# Mutations in a nanobody designed against ribosomal RNA small subunit methyltransferase G

The target was ribosomal RNA small subunit methyltransferase G from Rhodobacterales.

Target sequence: MHDVLRELDVSRETSERLARYADLLEKWSQKINLVSPTTLSEADVRHFADSAQLLTLVHPENGKWVDLGSGAGFPGLVVATIAAERHPALHVIMIESDQRKCVFLRTVIRELGLEARVLTERIERVEPQQAQYISARALAPLDDLLPLVHRHCAPGCVALLPKGATWKKEVEKARGQWRFSLASHKSRTDPGAVILEIGDIAHA

Starting nanobody, numbered sequentially along the chain: DVQLQESGGGLVQAGGSLRLSCAASGSISDLYAMGWWRQAPGKEREFVARIGLLGFIILADSVKGRFTISIDSAENTLALQMNRLKPEDTAVYYCFALNDDRYWGQGTQVTVSS

The two are predicted to dock like this:
């Protein structure tokens, strides 16, 4: 068990739900392009822990968690799976425009009995979601991502954005057009990567 | 359009047991989970239990080991077996069900006397 999952004290039942999610991911990846074959062989260790670490940074007792461009469910569906027991008053909404990926996400939600929802639409076309928490992984450079995050934030929203080694340059560029609070957290799963904790987003 | 009807609430002594039921009717073919929330006087609703299509069960920590959730798929009836009841379990218990939407029952009162 990865140190992140151990820190979160996930139950045996949550571990079983994550294992079923991994099985479904493997099955569906044979038919649609959800993840690469190399990524698939590492799914339990790499993608689950990478996504789960967001829950070590915040305690989302209630409200709405919106995941932008959810793809195969990283981080949104991993968050929903762990939060089902840990934070049962949290509502997770995944925005994904690819219809086949959305069918996959809904299949996992239904099989695991999760209280989560998938919106099959482009992020900029979804009505503002008034989220308390926002996540997005590998969606866009920060300066292109912030308008999408801003659209869906409620007052006091916390955005948790995994970024690679170039994150300092992305932050510098984004501050040319945006004001925001920032904390950076070292990734527990990817040396050189960070999770940006961003709030109070406004036009500069 | 889903209708949920709870039954089985009542007054019970501390340490006793109750069995709640919830019958689902209407457009129920695409429901994938059912469960229970409860609300004590002056408090917010609190999650109790959920059971999914494959029988995956989620229980709140406060009820683990004491409550058992099950579903009779032939009758579309959810049950909550509540054992070793405590006064702090006193609440209105609401059945809920999920598809893309969330549906609530009207609630059933459970009162645990000391």

All structures and changes in binding described here were predicted by computation, and none was measured.

## I57→R and R102→S

In the starting design, the first parent, CDR2 residue I57 made a backbone hydrogen bond to target R17, and CDR3 residue R102 formed a salt bridge with target E115. The variant with I57→R and R102→S was expected to be a much weaker binder. It could not be placed reliably on the target. Serine cannot keep the salt bridge, and the new arginine may have been repelled by R17.

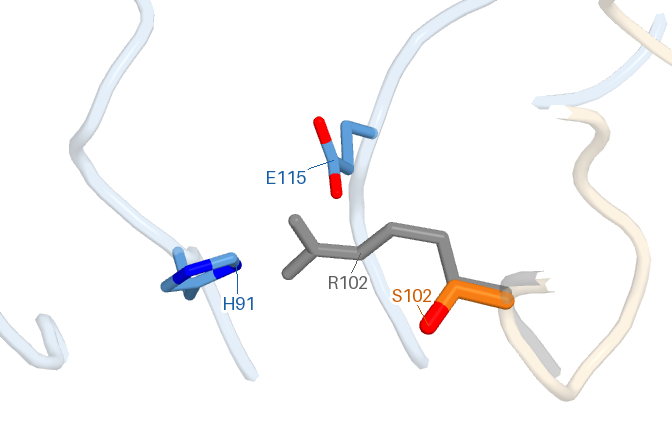
R102→S near target H91 and E115, overlaid on the parent's pose, with the old side chain gray, the new one orange and target residues blue. The close-ups each come from a single predicted structure, whose polar contacts are dashed; some don't hold up in repeat predictions, and the text doesn't count them.

## L54→I and L98→I

The nanobody's L54, in CDR2, rested against target E111, and its L98, in CDR3, against E115. Changing both to isoleucine was predicted to weaken binding greatly, and no dependable complex emerged. Isoleucine is similarly hydrophobic but branches closer to the backbone, so its shape may have suited one or both sites poorly.

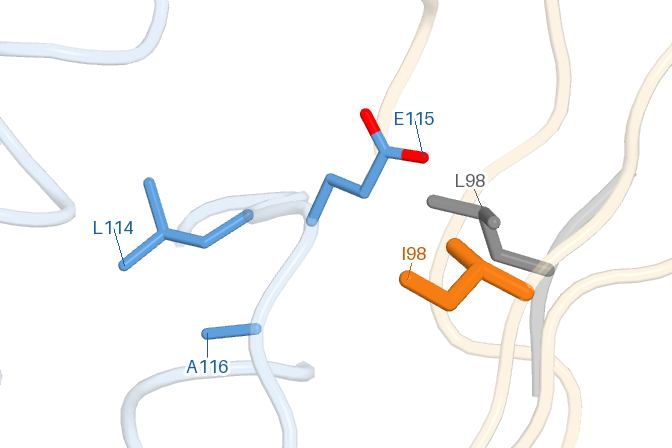
L98→I beside target L114, E115 and A116.

## F56→P and L98→H

F56→P replaced a CDR2 ring that lay against target R17, R20 and L112, while L98→H altered the contact with target E115. This variant badly underperformed in silico, leaving its binding mode uncertain. Proline removes the aromatic surface and constrains the backbone, making it the likelier cause.

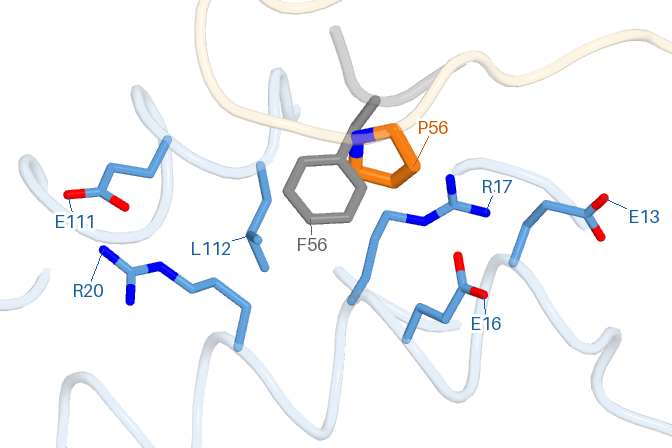
F56→P among target R17, R20 and L112, overlaid on the parent's pose.

## R50→K and L98→H

L98→H, at the contact with target E115, was next paired with R50→K in CDR2. R50 had formed a salt bridge with E115 and a hydrogen bond to the target backbone at G113. The pair was expected to enhance affinity and became the parent.

K50 kept the hydrogen bond but not the salt bridge, and H98 still lay against E115. The nanobody's Y32 lost its contact with target G113 and its hydrogen bond to the L114 backbone. These losses do not explain the gain, although polar histidine may be a better neighbor for glutamate than leucine is. Neither mutation could be credited alone.

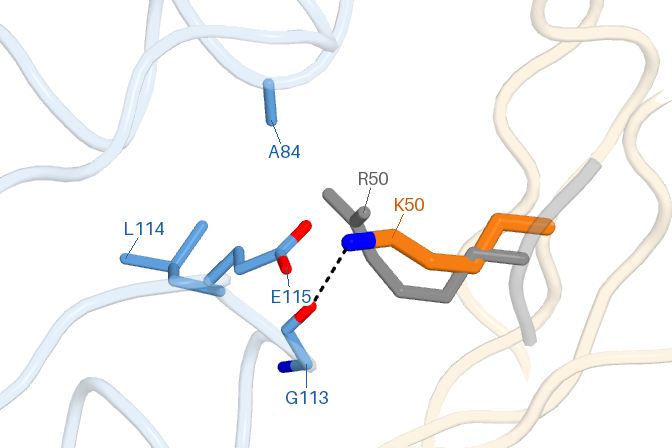
R50→K beside target G113, L114 and E115.

## F56→Y

F56→Y added a hydroxyl to the nanobody ring lying against target R17, R20 and L112. A large reduction in affinity was expected, and the parent was retained. Tyrosine kept those contacts and also reached target E111, so lost packing was not the explanation. The hydroxyl may have been costly to accommodate at this site.

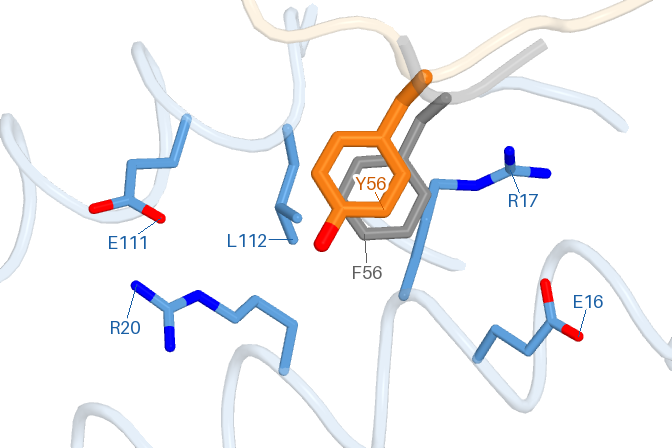
F56→Y among target R17, R20, E111 and L112.

## L54→K

The nanobody's L54, which leaned on target E111, was changed to lysine. This variant outperformed the parent in silico and replaced it. K54 remained against E111. No salt bridge appeared, but lysine plausibly offered both a hydrocarbon stem for packing and a positive charge near the glutamate.

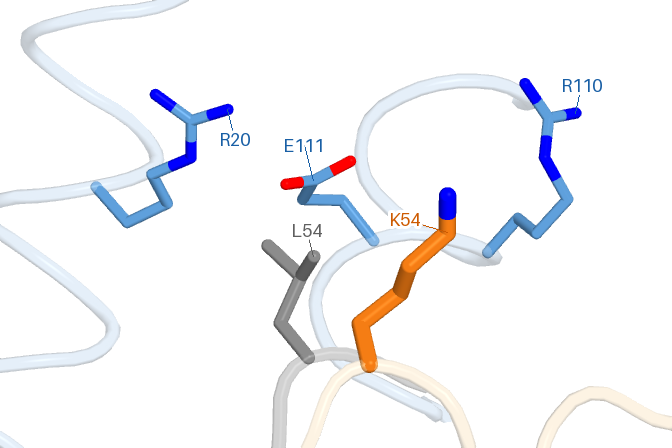
L54→K near target R20, R110 and E111.

## K50→V and R102→H

In the nanobody, K50 hydrogen-bonded to the target backbone at G113, while R102 both lay against target E115 and paired with its charge. Together, K50→V and R102→H were predicted to weaken binding sharply. No convincing arrangement was found. Valine has no side-chain hydrogen-bond donor, and histidine is shorter than arginine and mostly neutral, so both interactions may have been lost.

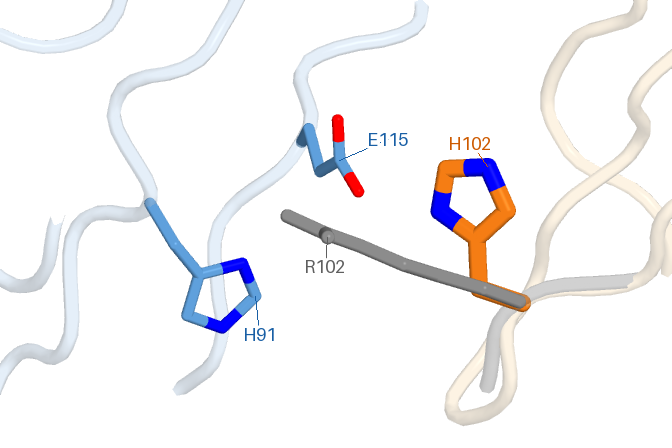
R102→H near target H91 and E115, overlaid on the parent's pose.

## Y32→S and R102→V

Y32→S changed a CDR1 ring that covered target I109 and R110, and R102→V changed the salt-bridge partner of target E115. The result was expected to be a far weaker binder, and its position on the target was unresolved. The smaller side chains probably sacrificed packing at the first site and charge pairing at the second.

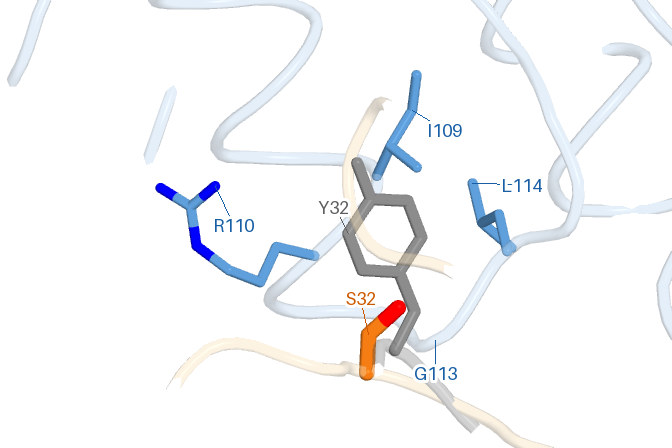
Y32→S beside target I109, R110, G113 and L114.

## Y32→V and D100→L

Here Y32, the CDR1 contact with target I109 and R110, became valine, and CDR3 residue D100, which lay against target R117, became leucine. In silico, the variant underperformed by a wide margin and gave no trustworthy complex. Valine may have been too small to replace the ring, and leucine removed a negative charge beside an arginine.

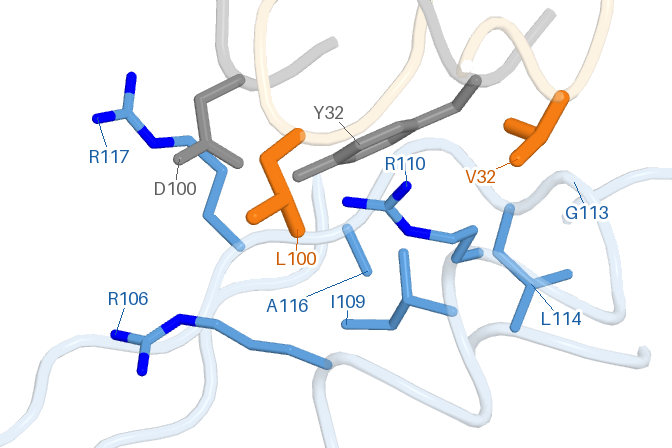
Y32→V and D100→L with target residues including I109, R110 and R117.

## F56→S and R102→N

In this parent, F56 touched target E16 as well as R17, R20 and L112, and R102 paired with target E115. Introducing F56→S and R102→N was expected to reduce affinity severely. The binding mode could not be established. Removing either the ring or the positive charge might have been enough.

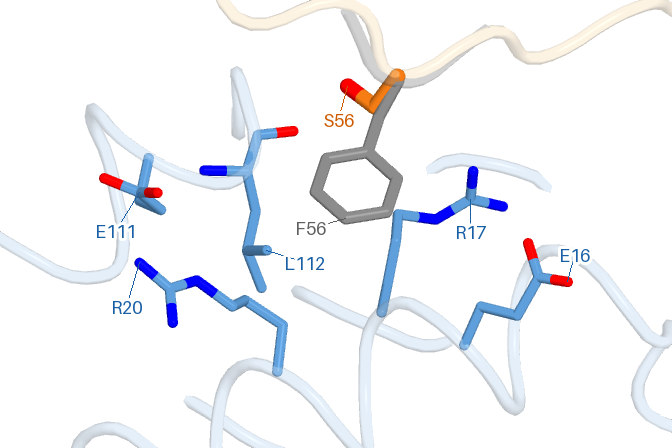
F56→S among target E16, R17, R20 and L112, overlaid on the parent's pose.

## H98→G

H98→G removed the CDR3 side chain that rested on target E115. This single mutation was predicted to weaken binding greatly, with no reliable placement of the nanobody. Glycine probably left a gap against E115 and may also have loosened the loop.

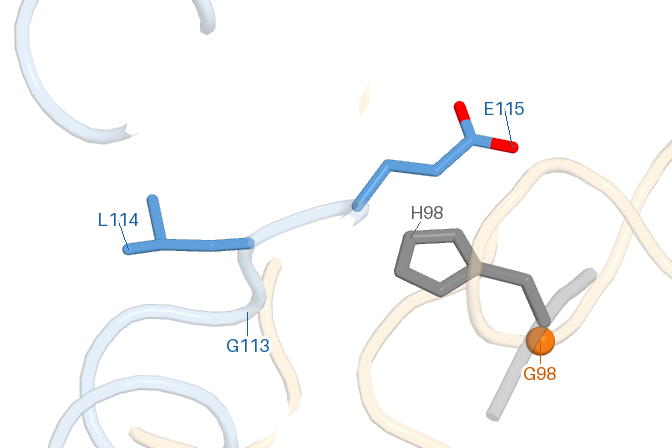
H98→G beside target G113, L114 and E115, overlaid on the parent's pose.

## F56→Y and H98→N

F56→Y, at the contact with target E16, R17, R20 and L112, was combined with H98→N, at the contact with target E115. A much weaker binder was expected, and the modelled complex was unreliable. Tyrosine had already been unfavorable alone, so the variant revealed little about asparagine.

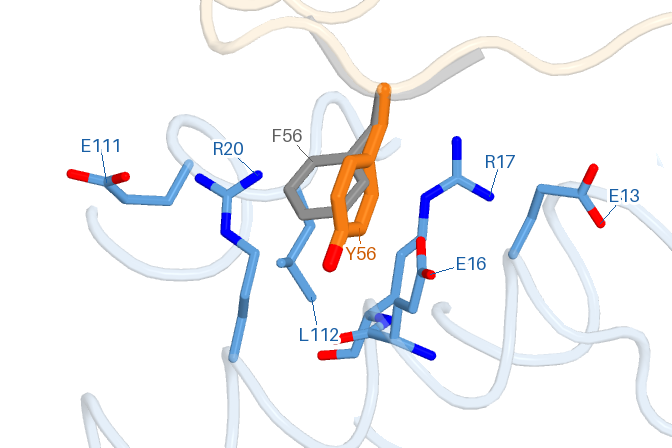
F56→Y among target E16, R17, R20 and L112.

## A33→Y and I57→K

CDR1 residue A33 only grazed target G113, and I57 bonded through its backbone to target R17. With A33→Y and I57→K, the nanobody heavily underperformed the parent in silico and had no well-defined position. Tyrosine may have been too bulky so near the target backbone, or lysine may have been repelled by R17.

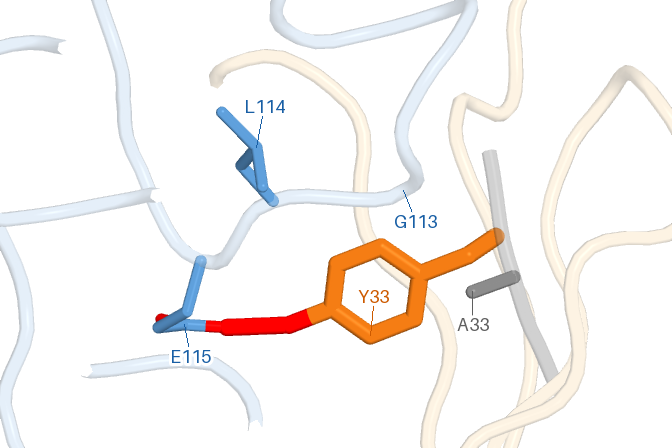
A33→Y beside target G113, L114 and E115.

## I57→L and R102→E

I57→L altered the nanobody residue whose backbone bonded to target R17, and R102→E reversed the charge facing target E115. The mutations were expected to reduce affinity greatly, and no credible complex was obtained. Repulsion between the glutamates was the simplest explanation, although leucine may have contributed.

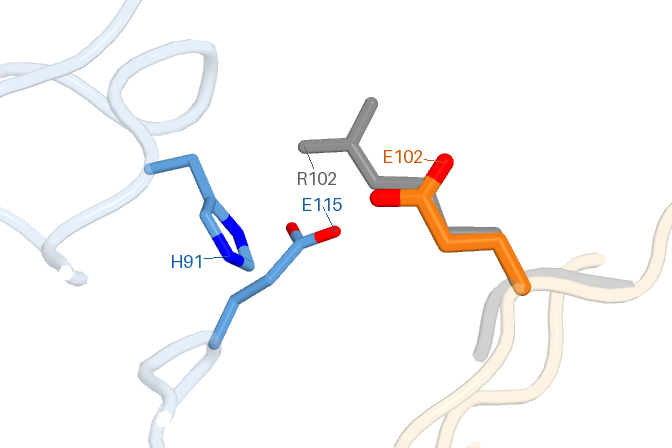
R102→E near target H91 and E115, overlaid on the parent's pose.

## K50→R and R102→L

K50→R restored the starting residue where lysine had bonded to the backbone of target G113, and R102→L replaced the charge partner of target E115. Binding was predicted to weaken substantially.

R50 lay against E115, formed a salt bridge with it and bonded to the target backbone at A84, while L102 only brushed E115. The nanobody's H98 gained a hydrogen bond to the target's L114 backbone, and its D100 packed and formed a salt bridge with target R106. However, framework W37 lost target P88, and F56 lost target E16 and R20. The nanobody seemed to have shifted, gaining polar contacts that did not repay the lost aromatic packing.

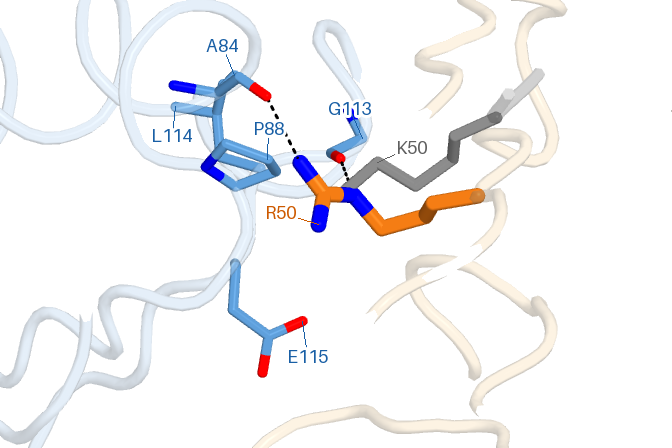
K50→R among target A84, G113 and E115.

## L53→I and I57→T

In CDR2, L53 had no persistent contact with the target, and I57 made the backbone hydrogen bond to target R17. The variant carrying L53→I and I57→T was expected to be a stronger binder and became the parent. I53 now lay against target R110 and T57 kept the hydrogen bond, although F56 no longer touched target E16. The added packing may have helped, and threonine retains isoleucine's branching near the backbone, but the two effects were not separated.

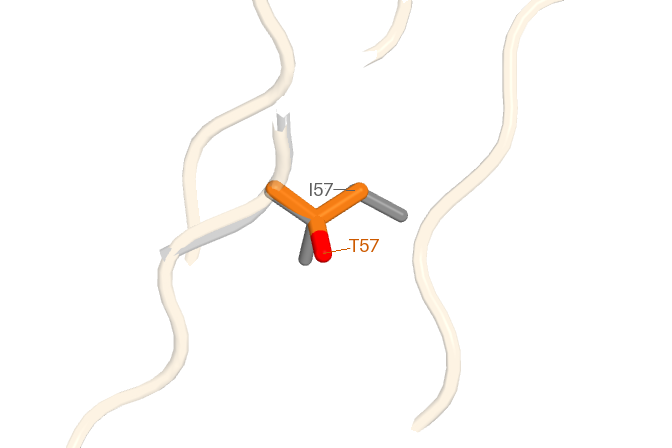
Close-up of I57→T, with no target residue near enough to be drawn.

## D30→E and D101→S

CDR1 residue D30 touched target R110 only lightly, whereas CDR3 residue D101 formed a salt bridge with target R117. D30→E with D101→S underperformed in silico, so the parent was kept. E30 remained marginal against R110, and S101 made no lasting contact, which pointed to the lost salt bridge as the likely cost.

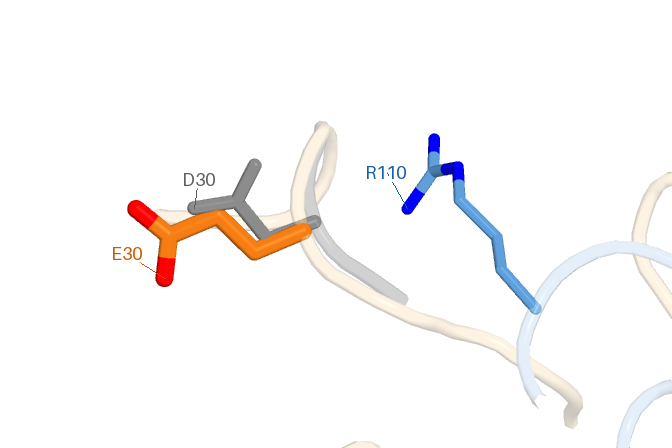
D30→E beside target R110.

## S29→N

CDR1 residue S29, which made a backbone hydrogen bond to target R110, was changed to asparagine. Affinity was expected to stay about the same, and the mutation was not carried forward. N29 made the same bond, consistent with an interaction that depends little on the side chain.

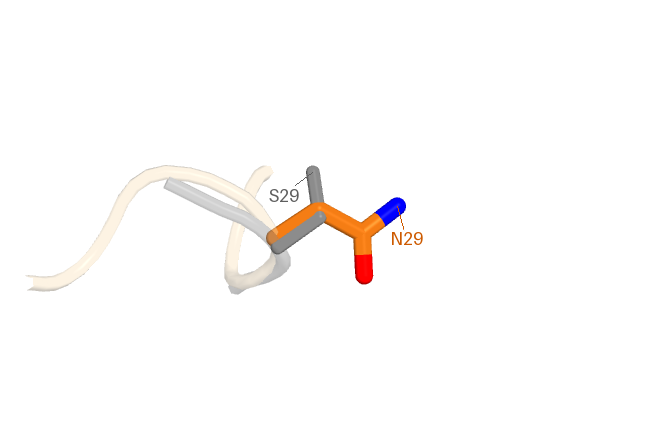
Close-up of S29→N, with no target residue near enough to be drawn.

## The final design and the target's preferences

The best design carried R50→K, L53→I, L54→K, I57→T and L98→H. It was expected to be a far stronger binder than the starting nanobody, and its interface was modelled with confidence.

Final sequence: DVQLQESGGGLVQAGGSLRLSCAASGSISDLYAMGWWRQAPGKEREFVAKIGIKGFTILADSVKGRFTISIDSAENTLALQMNRLKPEDTAVYYCFAHNDDRYWGQGTQVTVSS

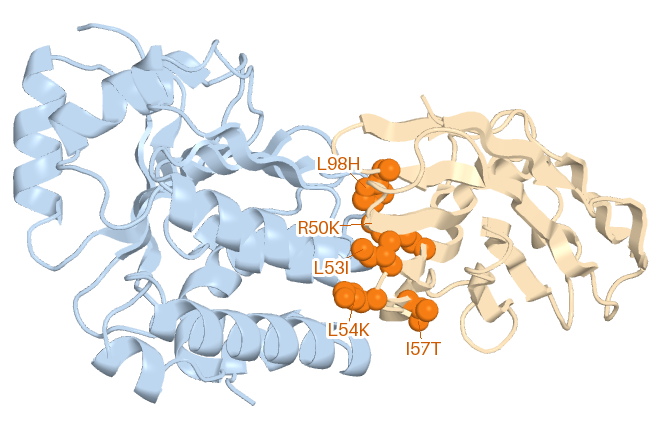
The final complex, with the target pale blue, the nanobody pale orange and side chains that differ from the start shown as orange spheres.

The predictions favored phenylalanine at nanobody position 56, against target R17, R20 and L112, where even tyrosine was costly. They also favored keeping Y32 over target I109 and R110, although it was only changed alongside other residues. The nanobody's W37, F47, I58 and K64 contacted the target patch comprising A84, E85, P88 and A89, but were never varied.

Near the target's glutamates, the predictions favored polar or positive side chains large enough to pack: K54 at E111, and H98 and R102 at E115. Every variant lacking R102 fared much worse, though each carried a second mutation. Opposite target R117, the acidic D100 and D101 appeared worth keeping. The best design also combined K50, bonded to the target's G113 backbone, with I53 against target R110 and T57 bonded through its backbone to target R17.

The predictions argued against glycine at nanobody position 98 and, less directly, against small residues at 32 and 56, bulk at 33, a positive charge at 57 and a negative one at 102. Extra polar contacts were not favored when they came with a loss of aromatic packing.